Interviewer: The target is FAD assembly factor SdhE: MIVETSEARLKRMRMRSWRRGTKEMDLILGPWADEMLASLDEATLTLYDALLEENDQDLYLWVSGALPCPEVYAELLTTIAHFARSRHLNVRA

The starting nanobody is: QLQLVESGGGLVQAGGSMRLSCAASRNADFRRMGWHRQAPGKQRELVAKIVSEVILYADSVKGRFTISRDNTKNTVYLQMNSLKVEDTAVYYCAAKERGGRPEYWGQGTQVTVSS

Co-folded model of the target and the binder:
């Protein structure tokens, strides 16, 4: 049995945030994970770990607002979407 | 070749209980497993799924249905209690392995709830 340390879990989750099936999802999740993962409480980390296992098509529709998300993810996805929008403003001069 | 085999469907009286099972034809690291259903004339909808450590239910089944799995046998179960006529549908098992592999679907099993 392999027991995942807290450090290893964060590294795995950061890697999975950056290695999505589309460039769009990489840019939505990756920078958010780099900024936020180390500061999240255990409940939120557990929830994000589950979110990482959802498919990219659903995630994109949820984060863009085109489709309602599962209630359990609503607060987390709002935070992720807000972060993604602010970075687009920061990139566009 | 991965196959999902569903069992347990059939006819049941309203207020009754039924348990569905879905077994994978080989061992795999399933990161997501769940049940969907499609009633006549309706779109297929999520019923319940286990995604990593998180369990999700459709609002219409919360408190009545319970999803569980046995990872050592690659089997997922759906315990359906307090069944209603509106639960009548074909129930489909779905599962996804890690990596870029596709999502697999069973052939479906009919659940009919009579009043």
């Amino acid at each position: 049995m392999i027991v995942e340390t807290s450090e290893a879990r964060l590294k795995r989750m950061r890697m999975r945030s950056w290695r999505r099936g589309t460039k769009e999802m990489d840019l939505i999740l990756g920078p958010w994970a780099d900024e936020m993962l180390a500061s999240l409480d255990e409940a939120t980390l557990t929830l994000y770990d589950a979110l990482l296992e959802e498919n990219d098509q659903d995630l994109y529709l949820w984060v863009s607002g085109a489709l309602p998300c599962p209630e359990v993810y609503a607060e987390l996805l709002t935070t992720i979407a807000h972060f993604a929008r602010s970075r687009h403003l920061n990139v566009r001069a | 070749q991965l196959q999902l085999v569903e069992s347990g469907g059939g006819l049941v009286q309203a207020g009754g209980s039924m348990r569905l099972s879905c077994a994978a034809s080989r061992n795999a690291d399933f990161r997501r497993m769940g049940w969907h259903r499609q009633a006549p004339g309706k779109q297929r909808e999520l019923v319940a799924k286990i995604v990593s450590e998180v369990i999700l239910y459709a609002d219409s089944v919360k408190g009545r249905f319970t999803i569980s799995r046995d990872n050592t046998k690659n089997t997922v179960y759906l315990q359906m209690n307090s069944l209603k006529v509106e639960d009548t549908a074909v129930y489909y098992c779905a599962a996804k392995e890690r990596g870029g592999r596709p999502e697999y679907w069973g052939q479906g099993t009919q659940v009919t709830v009579s009043s």

Designer: All the structures and binding outcomes we discuss are computed predictions, not measurements.

Interviewer: Numbering sequentially along each chain, what does R32H do in the binder's CDR1?

Designer: It is predicted to bind worse. Binder Arg32 hydrogen-bonds to the backbone of target Glu53, which the shorter histidine may not reach. The mutant has no reliable pose to confirm that.

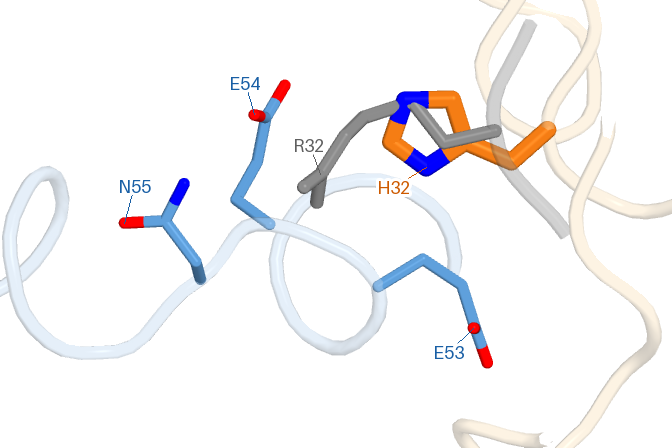
R32H beside target Glu53, Glu54 and Asn55, with the old side chain gray, the new one orange and target residues blue. These views use one predicted model apiece and draw its polar contacts as dashes; the text counts only contacts that most of the models share.

Interviewer: What about V51M+L56F, in CDR2?

Designer: The calculation disfavors the pair. Binder Val51 rests against target Ala50 and Glu53, and binder Leu56 against target Pro70 and Val72. Larger side chains might crowd these spots, but their placement is uncertain and neither can be singled out.

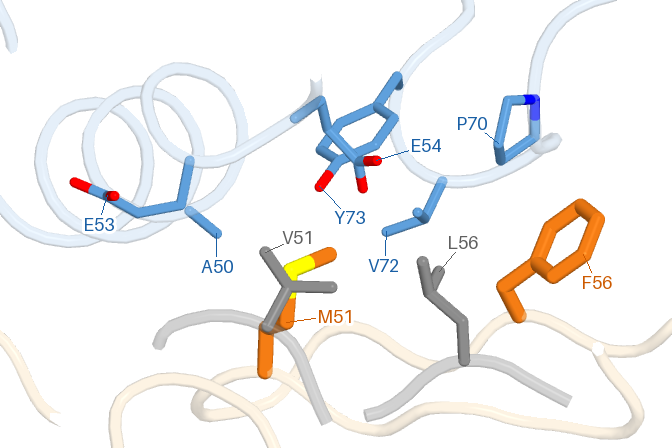
V51M+L56F with target Ala50, Glu53, Pro70 and Val72.

Interviewer: And R32D?

Designer: It is expected to hurt, and no dependable binding geometry emerges. Aspartate cannot donate arginine's hydrogen bond to the target's Glu53 backbone, and its negative charge probably suits that acidic neighborhood poorly.

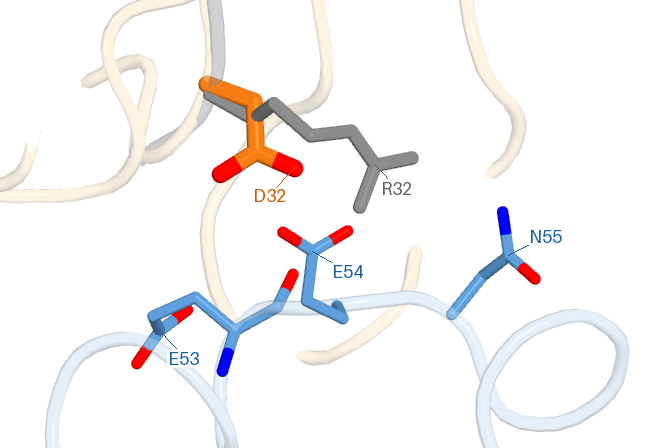
R32D laid onto the earlier pose, near target Glu53, Glu54 and Asn55.

Interviewer: How does R31S+R32H fare?

Designer: This too is predicted to bind worse. Besides replacing Arg32, it removes binder Arg31, which lies against target Glu53 and forms a salt bridge with it. The new contacts are unresolved, and since R32H is disfavored alone, the serine's share is unknown.

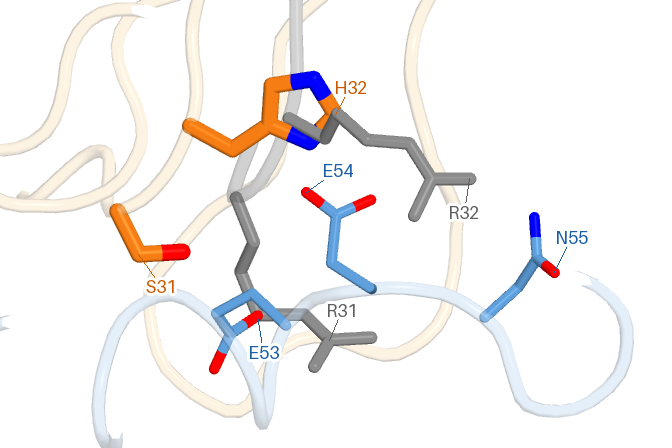
R31S+R32H near target Glu53, Glu54 and Asn55.

Interviewer: What happens with V54F in CDR2?

Designer: The modelled interface improves, so this mutant becomes the template, the design on which substitutions are now made. Binder Val54 touches only target Ala50, whereas phenylalanine spans the target's helical residues Thr46, Leu47, Ala50 and Val72, plausibly burying more nonpolar surface. Elsewhere, the backbone of binder Gly99 gains hydrogen bonds to target Arg16 and Glu53, while binder Val51 loses contact with that glutamate.

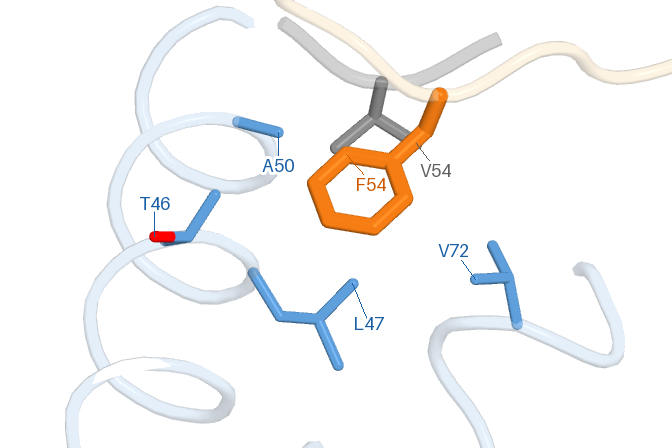
V54F with target Thr46, Leu47, Ala50 and Val72.

Interviewer: From there, what does F54M+R98E do?

Designer: It is strongly disfavored, with no trustworthy pose. The broad ring gives way to a flexible chain, and CDR3 loses Arg98, which leans on target Arg12 despite their shared charge. Reversing that charge looks sensible, but its effect cannot be separated from the loss of the ring.

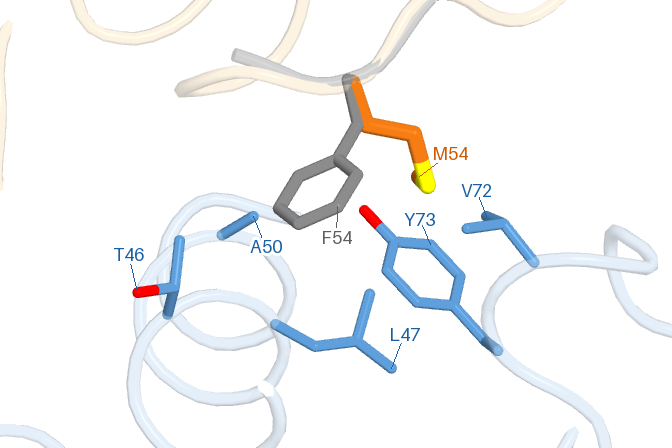
F54M laid onto the earlier pose, near target Thr46, Leu47, Ala50 and Val72.

Interviewer: And V51M by itself?

Designer: Predicted binding is far worse. In the template, Val51 sits against target Ala50. The methionine mutant cannot be placed with confidence, so I can only infer that the space suits a short, branched side chain.

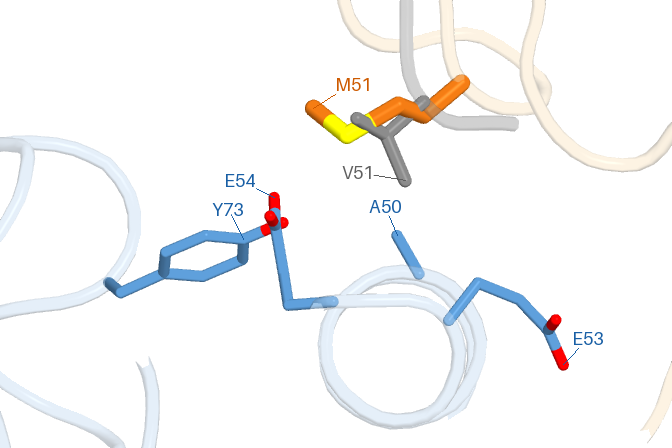
V51M with target Ala50, Glu53, Glu54 and Tyr73.

Interviewer: What comes of F54Y+K96E?

Designer: The modelled interface deteriorates sharply, leaving the pose uncertain. Tyrosine adds a hydroxyl where binder Phe54 meets a largely nonpolar patch. In CDR3, Lys96 lies near target Arg16 but forms a salt bridge with target Glu53, which glutamate would tend to repel. Either substitution could be responsible.

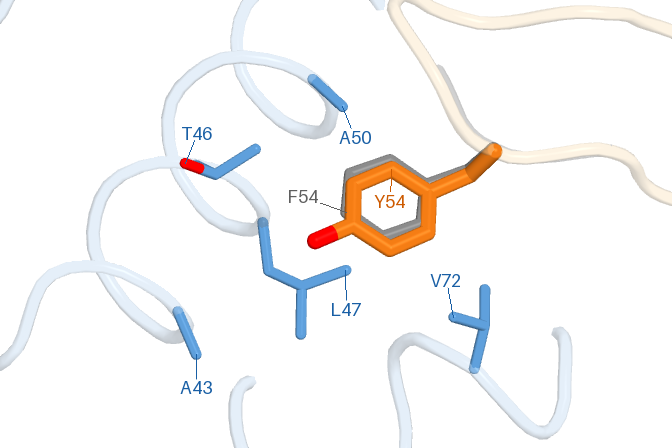
F54Y laid onto the earlier pose, near target Thr46, Leu47, Ala50 and Val72.

Interviewer: How about L56I?

Designer: The calculation strongly favors it, and it joins V54F in the template. Isoleucine keeps leucine's contacts with target Pro70, in a loop, and Val72, and also reaches target Tyr73. The two side chains are the same size, so branching nearer the backbone probably fits this surface better.

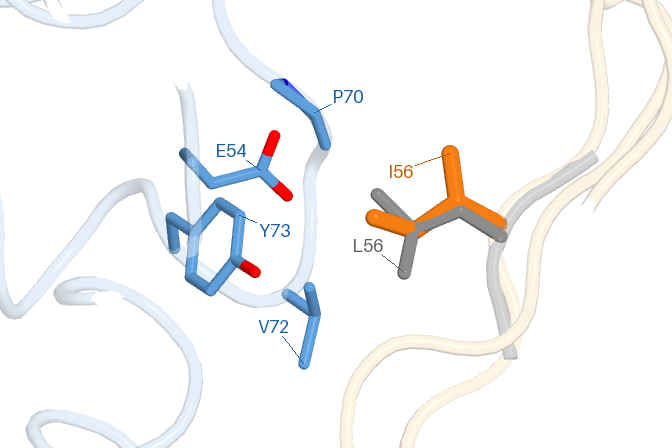
L56I with target Pro70, Val72 and Tyr73.

Interviewer: And I56K at the same position?

Designer: That is expected to hurt a great deal. No clear binding mode is found, but putting a charged, flexible chain where isoleucine meets target Pro70, Val72 and Tyr73 likely sacrifices hydrophobic packing.

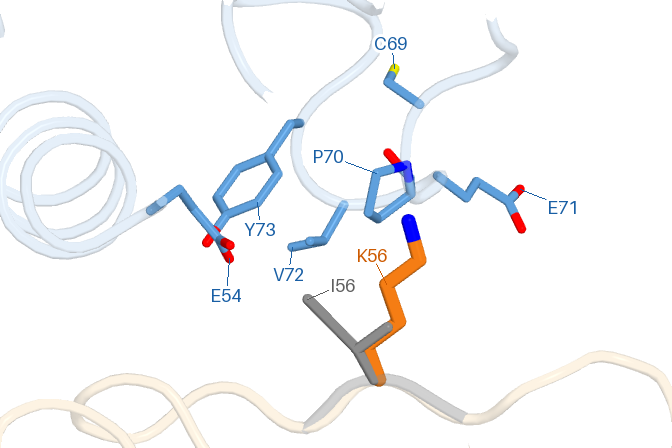
I56K laid onto the earlier pose, near target Pro70, Val72 and Tyr73.

Interviewer: What does E53K+R98W do to the binder?

Designer: It is predicted to bind much worse. The binder's own Glu53 touches target Thr46, as does the lysine replacing it. In this template, Arg98 lies against target Arg12 and forms a salt bridge with target Asp49, while tryptophan only grazes target Glu53. Binder Arg31 picks up a bridge to that aspartate, so the contacts do not readily explain so large a drop.

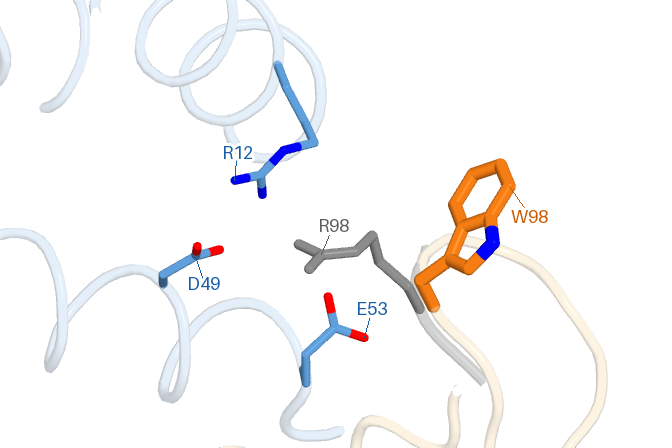
R98W with target Arg12, Asp49 and Glu53.

Interviewer: What about R31G+S52R?

Designer: The modelled interface improves greatly, and both substitutions enter the template. Binder Ser52 touches just target Ala50. Arginine extends across target Asp49, Ala50 and Glu53 and forms a salt bridge with the aspartate, though it approaches the positive target Arg12. Glycine gives up most of binder Arg31's contact with target Glu53, while binder Lys96 now settles against that residue. The new arginine is a plausible cause, but the pair does not isolate it.

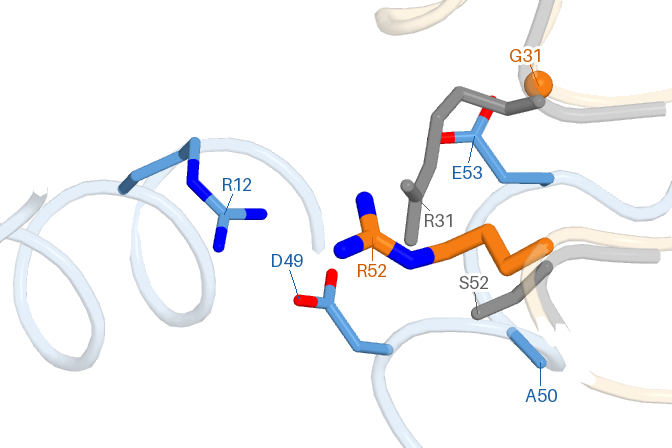
R31G+S52R with target Arg12, Asp49, Ala50 and Glu53.

Interviewer: And R52S+R98E?

Designer: The calculation heavily disfavors it. Serine retreats to target Ala50 alone, losing the bridge to target Asp49. Binder Arg98 only brushes target Arg16 and Glu53 by now, and its replacement puts a negative charge near that glutamate. Both changes may contribute.

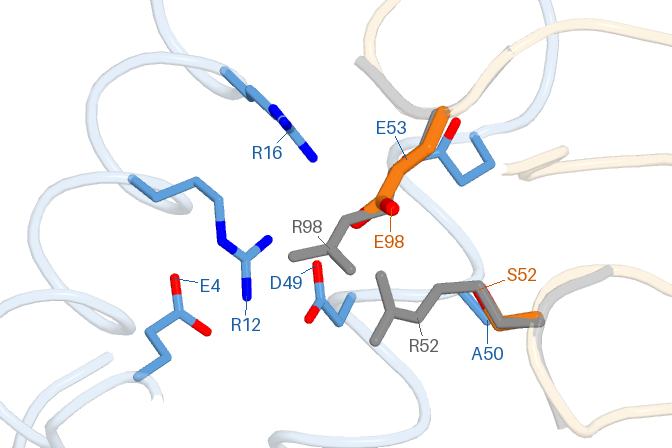
R52S+R98E with target Arg16, Asp49, Ala50 and Glu53.

Interviewer: What does R98W do alone?

Designer: Predicted binding is essentially unchanged, so the template keeps Arg98. Tryptophan lies against target Arg12, Arg16 and Glu53, where arginine makes only glancing contact. More contact here apparently brings no net benefit.

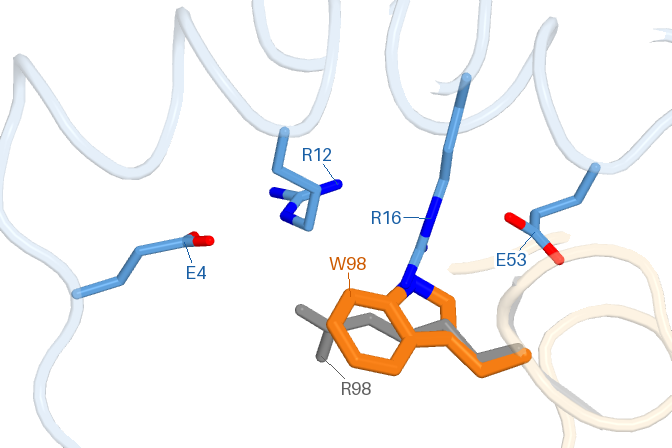
R98W with target Arg12, Arg16 and Glu53.

Interviewer: How does F54N fare?

Designer: It is expected to hurt badly. Asparagine loses target Thr46 and scarcely reaches target Leu47, Ala50 and Val72, all of which phenylalanine covers. Binder Lys96 also ends up near the like-charged target Arg16. A small polar amide seems a poor replacement for the ring.

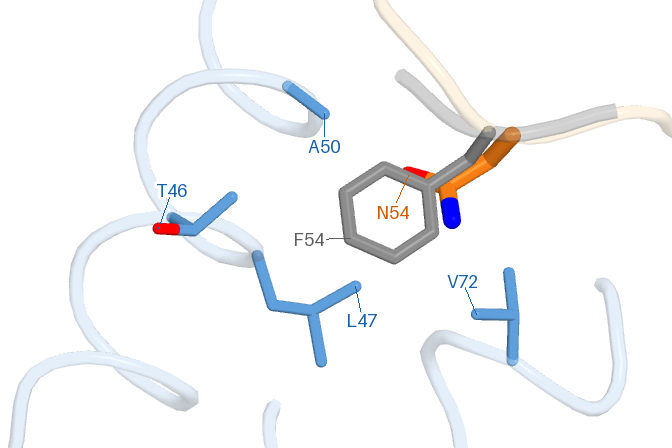
F54N with target Thr46, Leu47, Ala50 and Val72.

Interviewer: And R32L?

Designer: This mutant is predicted to bind worse. Leucine skims target Glu53 and Glu54, and its side chain cannot make arginine's hydrogen bond to the target's Glu53 backbone. Binder Lys96 gains such a bond, apparently without making up the loss.

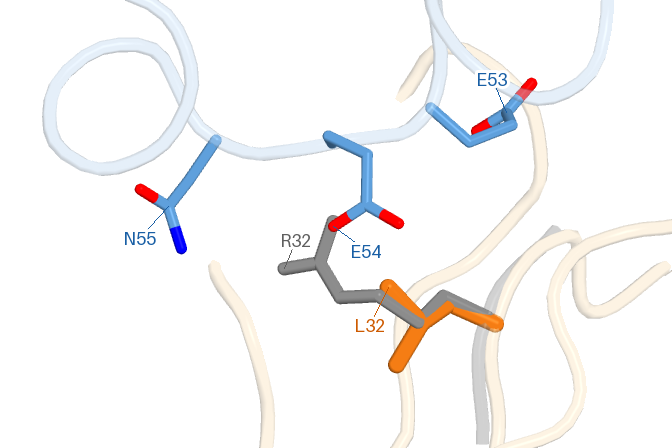
R32L with target Glu53, Glu54 and Asn55.

Interviewer: Which design ranks best overall?

Designer: The one carrying R31G+S52R+V54F+L56I. It is predicted to bind far better than the start, with a confidently modelled interface.

Its sequence is: QLQLVESGGGLVQAGGSMRLSCAASRNADFGRMGWHRQAPGKQRELVAKIVREFIIYADSVKGRFTISRDNTKNTVYLQMNSLKVEDTAVYYCAAKERGGRPEYWGQGTQVTVSS

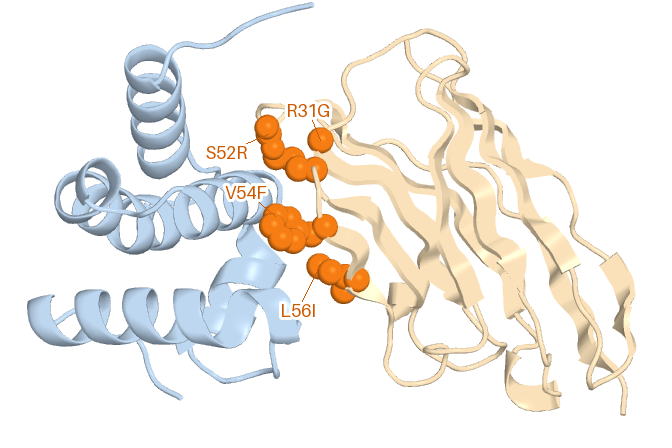
The whole final complex, with the target pale blue, the binder pale orange and the side chains that differ from the start as orange spheres.

Interviewer: So what does this target want from a binder?

Designer: The predictions favor well-fitted nonpolar side chains in CDR2. Binder Phe54 covers target Thr46, Leu47, Ala50 and Val72, binder Ile56 meets target Pro70, Val72 and Tyr73, and the binder's compact Val51 sits against target Ala50 and Glu54.

They also favor positive charges and hydrogen-bond donors facing the target's acidic stretch. Binder Arg52, favored together with Gly31, pairs with target Asp49. Binder Lys96 pairs with target Glu53, and binder Lys49, never varied here, with target Glu54. Binder Arg32 holds the backbone of target Glu53, a residue also hydrogen-bonded by the backbone of binder Gly99.

On the binder, the predictions argue against methionine at 51, a small polar residue at 54, lysine at 56, and histidine, aspartate or leucine at 32. Glutamate at 96 or 98 is suspect too, though it appears only alongside other substitutions.